Mutations in a minibinder directed at a CoA-binding protein

The starting design is a 79-residue minibinder, modelled with two loops and its second helix against a CoA-binding protein from a Gammaproteobacteria bacterium.

Target sequence: MDSNQESDLQTAEHFRKTRTIAIVGMSADPARASHGVGKYLASYYKIIPVNPDCQAILGYPCYPSISAITEPVDFINIFQRSERVTLFVEEARAKKPAVFWMQLGIRSPVARQALEEAGITVVENQCTKIEHARLNRMGLL

Starting binder sequence: MEKLKIIIIQPDFEDEEMELTFNFKSEESKERFLDELEERLKKIKEYDDDYDEYYFEVVLLLVSMGEENTDVTLEIKIR

Backbone model:
Amino acid sequence: MDSNQESDLQTAEHFRKTRTIAIVGMSADPARASHGVGKYLASYYKIIPVNPDCQAILGYPCYPSISAITEPVDFINIFQRSERVTLFVEEARAKKPAVFWMQLGIRSPVARQALEEAGITVVENQCTKIEHARLNRMGLL
Amino acid sequence: MEKLKIIIIQPDFEDEEMELTFNFKSEESKERFLDELEERLKKIKEYDDDYDEYYFEVVLLLVSMGEENTDVTLEIKIR
Repeated sequence: MDSNQESDLQTAEHFRKTRTIAIVGMSADPARASHGVGKYLASYYKIIPVNPDCQAILGYPCYPSISAITEPVDFINIFQRSERVTLFVEEARAKKPAVFWMQLGIRSPVARQALEEAGITVVENQCTKIEHARLNRMGLL
Repeated sequence: MEKLKIIIIQPDFEDEEMELTFNFKSEESKERFLDELEERLKKIKEYDDDYDEYYFEVVLLLVSMGEENTDVTLEIKIR
């Protein structure tokens, strides 16, 4: 089994075990990529939009922060500029998701190190929608 | 069968490549795909806020076009 196949199997396992995804930086604007990804994921998971500027997105109540979420969060998908990701590390560590996923165009070595030290799996520079759809077509989900 | 391979390299992420392979039923379906792509690319907006990534919008467009069209199959590899 090569390393790409092992990575796909690990990622598929995370998606299969996930019930709830917090989407940090999800936009209420349907023209924005973060909205489209969130809409896709909502067909498979409970989503929790994290956006202090919105009351609700797609009928889901918005939370102003990760810390404000009072229910378990299995998976955090973040749509924030790379230089801002570290602002979310302590909240994410306290929430203890299995996965912290930085969307396409987002990479933070500092955040990655801190989150991995807490036992959280980190993904950088990938799209949850693209990977979920690809793994699903492969029969892995 | 006609094939189009697009390799996407993001400037700040040159160590990671995304390879999109589109397989078309005919040269005609490939030509229509390329014409549509050109028109849709012109409509993508760039935003200047907390997160706005033109590259991400282009990738999502390409993937959606491969998924919408029964005359096209799309294979994705990340290297």

The binder loop carrying Phe13, Asp15 and Glu16 meets the target around Arg107 and Asn125. Another, including Tyr47 through Tyr51, reaches target Arg32 and the stretch from Phe79 to Arg81. The second helix lays Phe56, Val59, Leu60 and Val63 across a largely nonpolar target surface that includes Ala33, Leu104, Cys127 and Ile130.

All structures and effects described here come from computational prediction, not experiment. Each variant is made from, and compared with, the running best. Mutated residues always belong to the binder, and the partners they contact belong to the target.

The first variant is F13N/Y51P. Phe13 rests against Gly105, Ile106, Arg107 and Asn125, while Tyr51 lies against Phe79, Gln80 and Ile106 and hydrogen-bonds to the Leu104 backbone. Predicted affinity decreases, and the binder can no longer be placed reliably. Losing both aromatic rings is a plausible cause, though their effects cannot be separated.

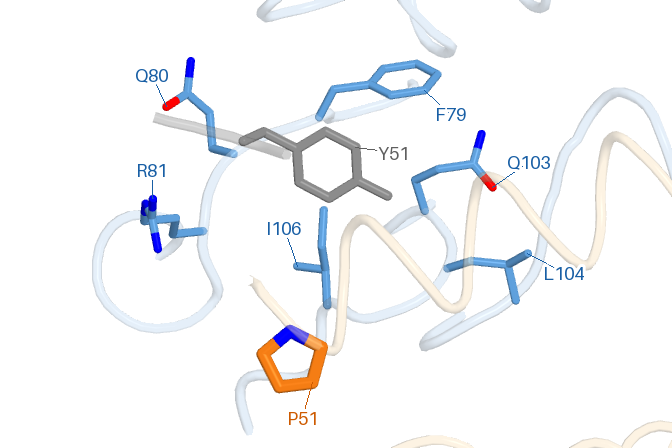
Y51P laid onto the earlier pose near Phe79, Gln80, Leu104 and Ile106, with the old side chain gray, the new one orange and target residues blue. In every panel, a dashed line is a polar contact in that particular model; the text goes by what most predictions agree on, which may be fewer bonds.

F56G removes a helix side chain that contacts Ala33, Phe79, Gln103, Leu104 and Cys127. The mutation is predicted to strengthen binding and becomes the running best. Gly56 only grazes Ala33 and Leu104, but binder Leu60 gains Val37 and Cys127, and binder Glu53 gains Gly105. Some contacts go, including Leu60 with Ile130 and the salt bridge from binder Glu67 to Arg137. The ring may have been too bulky to let the helix settle.

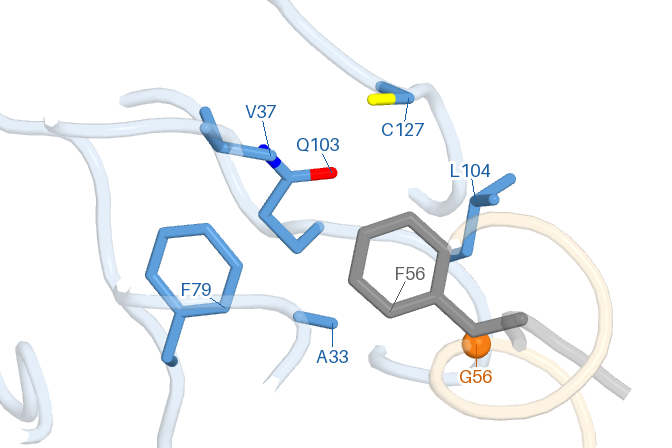
F56G with target Ala33, Phe79, Gln103, Leu104 and Cys127.

In F13N/Y47E/L60T, the replaced residues touch Arg107 (Phe13), Arg32 (Tyr47), and Ala33, Val37 and Cys127 (Leu60). Predicted affinity decreases sharply, leaving no dependable model of the complex. Each mutation swaps a large packing side chain for a smaller, more polar one, so any of them could contribute.

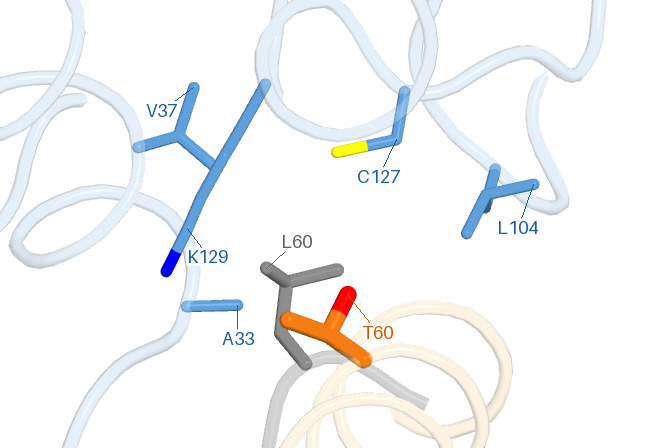
L60T with target Ala33, Val37 and Cys127.

D50Y/E57W introduces aromatics in place of two acids. Asp50 shares a backbone hydrogen bond with Arg81, while Glu57 lies along Arg32, forms a salt bridge with it and hydrogen-bonds to the Ala33 backbone. The pair is predicted to weaken binding greatly, and the binder's position becomes uncertain. Removing negative charge beside these arginines is a likely cost.

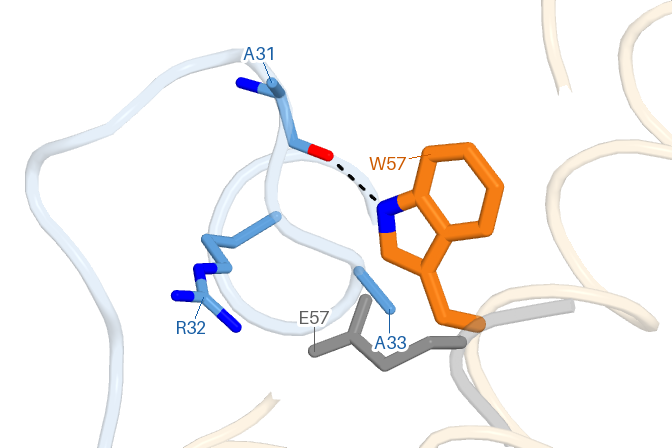
E57W with target Ala31, Arg32 and Ala33.

Y55A/E57I replaces Tyr55, which leans on Leu104, together with Glu57, the partner of Arg32 and Ala33. A large decrease in predicted affinity follows, without a trustworthy pose. Isoleucine cannot form a salt bridge and alanine offers Leu104 little surface, so either loss may matter.

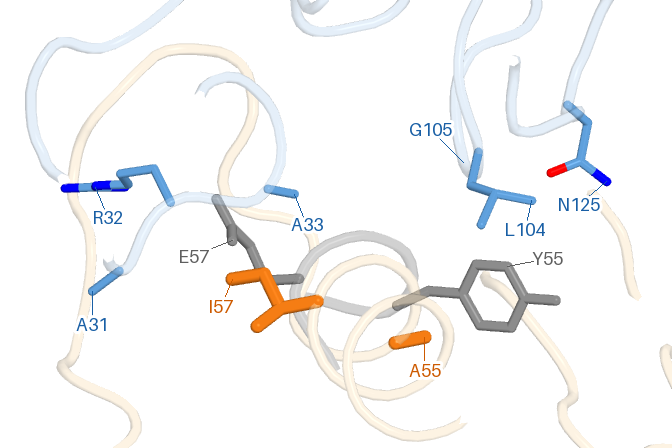
Y55A/E57I with target Arg32, Ala33 and Leu104.

Y47W/E67M alters Tyr47, which rests on Arg32, and Glu67, which now forms a salt bridge with Lys129. Binding is predicted to weaken markedly, and no reliable arrangement emerges. Methionine cannot pair with the lysine and tryptophan may fit poorly beside the arginine, but neither mutation is tested alone.

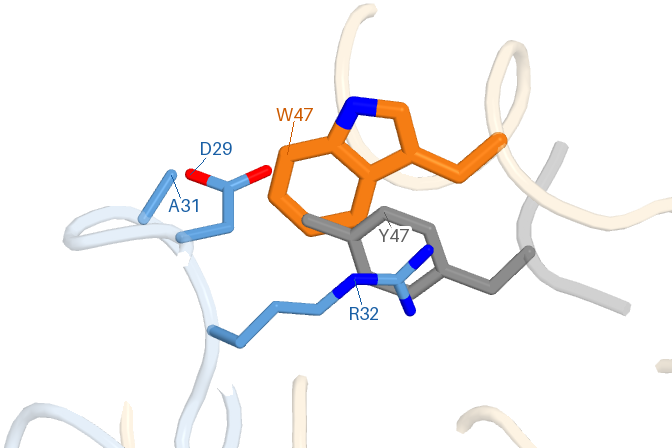
Y47W with target Asp29, Ala31 and Arg32.

E57Y changes only the glutamate that engages Arg32 and the Ala33 backbone. Predicted affinity decreases steeply, and the docking is again uncertain. This isolates position 57, suggesting that a ring cannot stand in for the carboxylate and that the earlier tryptophan and isoleucine mutations suffered in the same way.

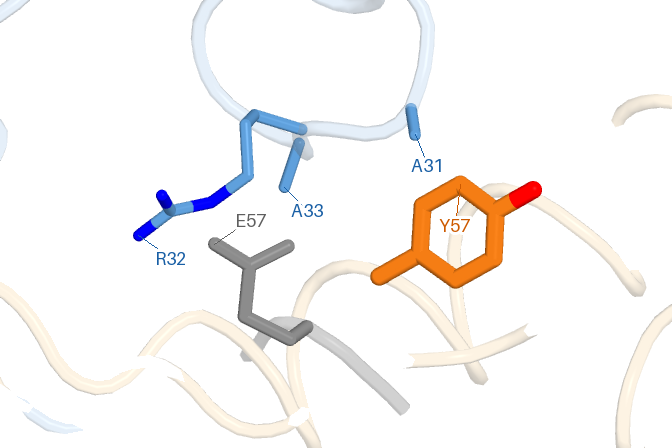
E57Y with target Ala31, Arg32 and Ala33.

E53I/E57D/L60V combines mutations at Glu53, which lies against Gly105 and Ile106, Glu57, paired with Arg32, and Leu60, seated on Ala33, Val37 and Cys127. The variant is predicted to weaken binding substantially and yields no credible pose. Aspartate keeps the charge at position 57 but may lack the reach, although the other two mutations could also explain the result.

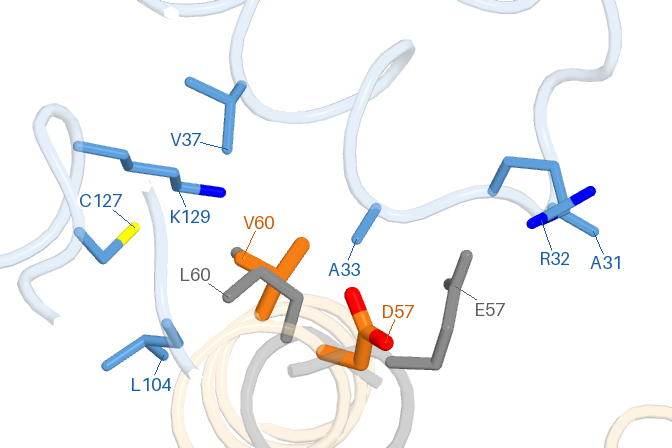
E57D and L60V laid onto the earlier pose near target Arg32, Ala33, Val37 and Cys127.

E16D/I78Q shortens Glu16, which forms a salt bridge with Arg107 and a hydrogen bond with Asn125, and replaces Ile78, which only brushes Ile130 and Glu131. Predicted affinity increases, and both mutations enter the running best. Asp16 keeps both interactions, and Gln78 hydrogen-bonds to the Asn125 backbone. Binder Gln10 moves its hydrogen bond from Asn125 to the Gly105 backbone. An amide probably makes better use of position 78 than a marginal nonpolar contact, though the gain belongs to the pair.

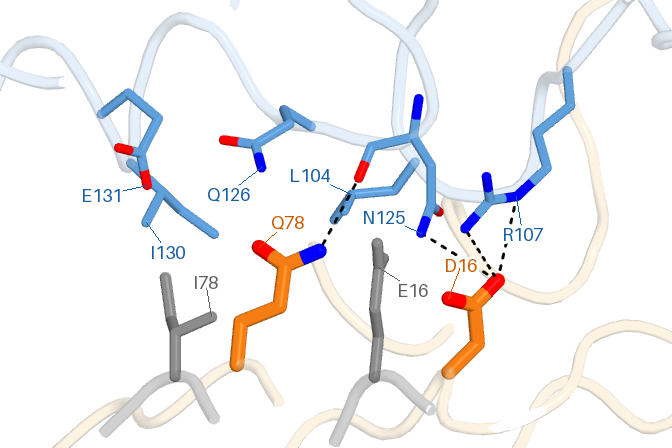
E16D/I78Q with target Arg107, Asn125, Ile130 and Glu131.

In D12A/D52G/T70P, Asp12 and Thr70 are loop residues without persistent target contacts, while Asp52 lies against Phe79 and shares a backbone hydrogen bond with it. This combination is predicted to strengthen binding and is carried forward. Gly52 retains the hydrogen bond but not the packing, and Ala12 and Pro70 stay clear of the target. The contacts do not explain the gain; altered loop conformations or the removal of charge might.

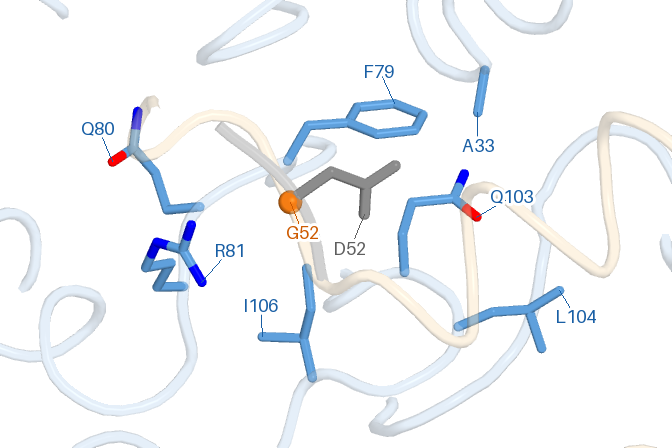
D52G with target Phe79, Gln80 and Arg81.

E53I/E67D shortens Glu67, the partner of Lys129, and replaces Glu53. That glutamate now hydrogen-bonds to the side chain and backbone of Ser82 and lies against Gly105 and Ile106, close to the like-charged Glu83. Predicted affinity decreases. Asp67 keeps its salt bridge, but Ile53 retains only Ile106, and binder Asp50 loses its backbone bond to Arg81 and its salt bridge to Arg84. The Ser82 bonds may help hold this loop in place.

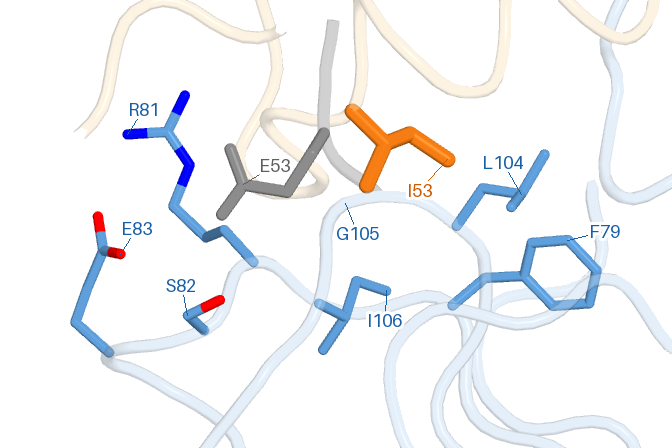
E53I with target Ser82, Glu83, Gly105 and Ile106.

L60V/S64D trims Leu60, now in contact with Ala33, Val37, Cys127 and Ile130, and puts a charge at Ser64, which has no lasting partner. Binding is predicted to weaken. Asp64 gains a salt bridge to Lys129, but Val60 reaches only Ala33. The new ion pair apparently fails to make up for the lost nonpolar packing.

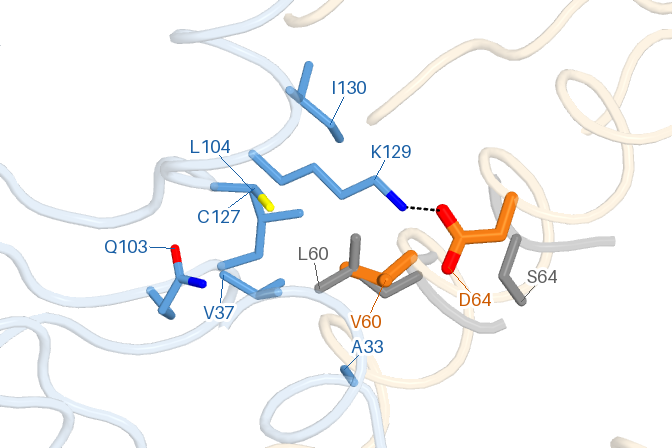
L60V/S64D with target Ala33, Val37, Cys127, Lys129 and Ile130.

D15G/L37A/K43R involves Asp15 and Leu37, neither in steady contact in the running best, and Lys43, which skims Asp29 and Ala31. Predicted affinity is essentially unchanged, and the variant is not kept. None of the new residues engages the target consistently, as fits positions outside the core of the interface.

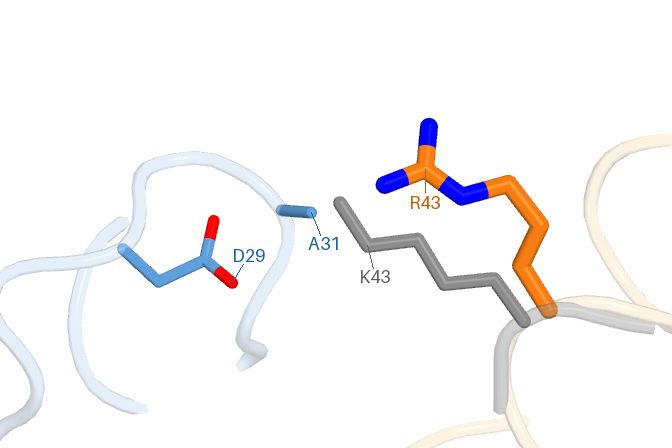
K43R with target Asp29 and Ala31.

F13N/E53I replaces the ring resting on Arg107 and the glutamate bonded to Ser82. The two mutations are predicted to weaken binding. Asn13 scarcely reaches Arg107, Ile53 shifts onto Arg81, and binder Gln10 loses its hold on Gly105. Both the lost ring and the lost hydrogen bonds are plausible causes.

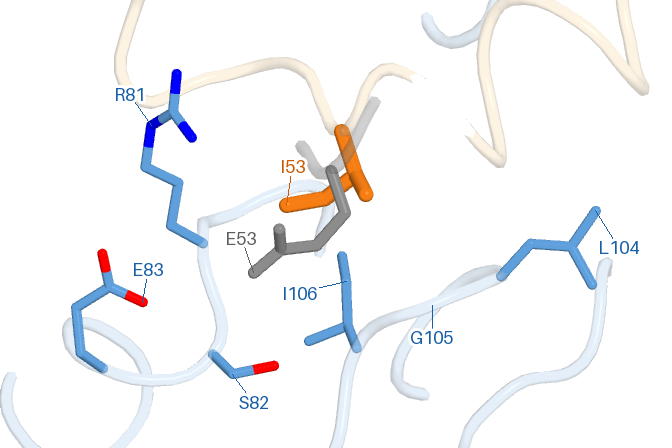
E53I with target Arg81, Ser82, Gly105 and Ile106.

E75D shortens a strand residue that has no regular contact with the target. No appreciable change in affinity is predicted, and the running best stands. Asp75 also stays out of the interface and preserves the charge, which probably accounts for the neutral result.

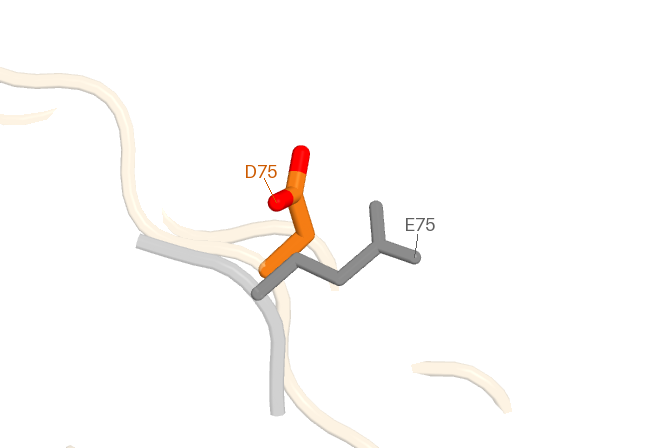
E75D, with no target residue close enough to be drawn.

L60V is next made alone, shortening the leucine that spans Ala33, Val37, Cys127 and Ile130. Predicted affinity decreases. Val60 keeps Ala33 and Val37 but loses the other two, and binder Gly52 loses its backbone bond to Phe79. Binder Val63 picks up Ile130 and Ser64 bonds to Lys129, evidently without compensating. Leucine's extra length seems to matter, consistent with every earlier variant that shortened it.

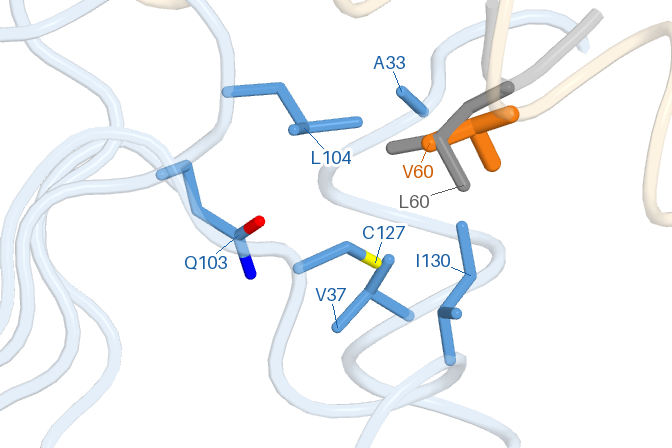
L60V with target Ala33, Val37, Cys127 and Ile130.

M18I/L37A/Y51P changes Met18, which touches Leu104, the noncontacting Leu37, and Tyr51. The tyrosine now lies against Gly25 and target Asn51, hydrogen-bonds to that asparagine and target Asp53, and makes a backbone hydrogen bond with Arg32. The variant is predicted to weaken binding. Neither Ile18 nor Pro51 holds a target contact, and salt bridges from binder Asp49 to Arg32 and Asp50 to Arg81 disappear. Proline, lacking both the ring and a backbone NH, may disrupt the whole loop, although M18I could share the cost.

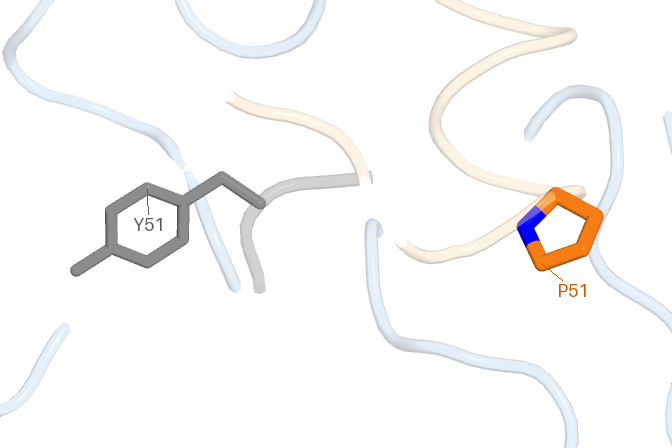
Y51P with the old binder laid onto the new pose and no target residue close enough to be drawn.

E53R reverses the charge of the residue that bonds to Ser82 and sits near Glu83. Predicted affinity decreases. Arg53 ends up near the like-charged Arg32 instead of pairing with Glu83, and binder Tyr51 loses contacts with Gly25, Arg32 and target Asn51. The glutamate's hydrogen bonds and fit appear to outweigh any repulsion from Glu83.

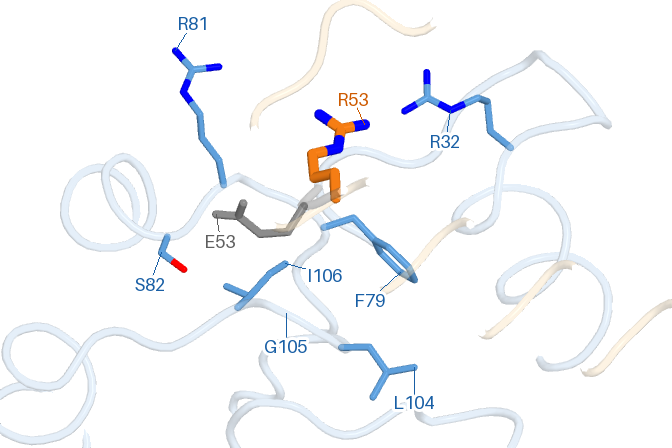
E53R with target Arg32, Arg81 and Ser82.

Q10T/F13L/E53Q alters Gln10, which touches Gly105 and bonds to its backbone, Phe13 on Arg107, and Glu53 at Ser82. Together they are predicted to weaken binding. Leu13 contacts both Gly105 and Arg107, but Thr10 loses the target and Gln53 keeps only Gly105. Lost hydrogen bonds are the likelier cause, since even glutamine does not reproduce the Ser82 interactions in this variant.

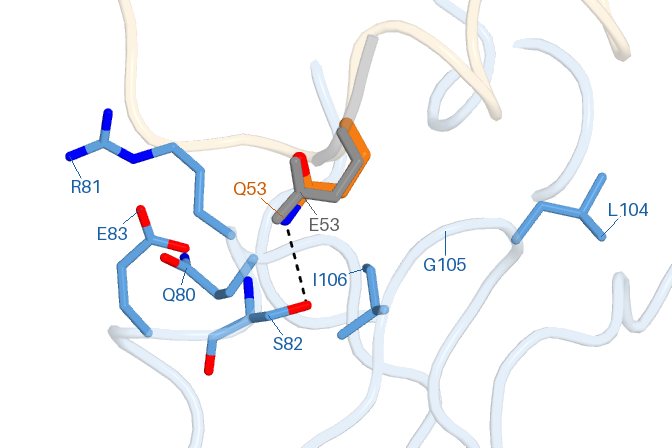
E53Q with target Ser82, Glu83, Gly105 and Ile106.

The best design overall is D12A/E16D/D52G/F56G/T70P/I78Q. Its predicted affinity is far higher than that of the starting design, and its interface is modelled with confidence.

Final binder sequence: MEKLKIIIIQPAFEDDEMELTFNFKSEESKERFLDELEERLKKIKEYDDDYGEYYGEVVLLLVSMGEENPDVTLEIKQR

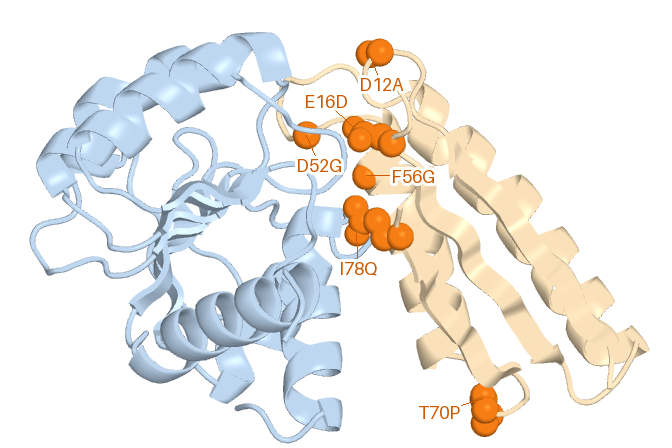
The final complex, with the target pale blue, the binder pale orange and side chains that differ from the start as orange spheres.

Against this target, the predictions favor a binder helix with glycine rather than phenylalanine at position 56, leucine at 60 to span the patch from Ala33 to Ile130, and glutamate at 57 for Arg32. Glutamate is also favored at binder position 53, where it bonds to Ser82. These four positions have support from single mutations.

Evidence elsewhere comes from combined mutations and modelled contacts. It favors a binder loop with Asp49 and Asp50 facing the target's Arg32, Arg81 and Arg84, tyrosines at 47 and 51, and Gly52 pairing with the Phe79 backbone. Binder Met18, Tyr55 and Val59 cover Leu104. Around the edge, acids at 16 and 67 meet Arg107 and Lys129, Phe13 rests on Arg107, and glutamines at 10 and 78 bond to the Gly105 and Asn125 backbones. The predictions argue against a bulky ring at 56, aromatic or nonpolar replacements at 57, a shorter side chain at 60, proline at 51, and positive charge or loss of the Ser82 hydrogen bonds at 53.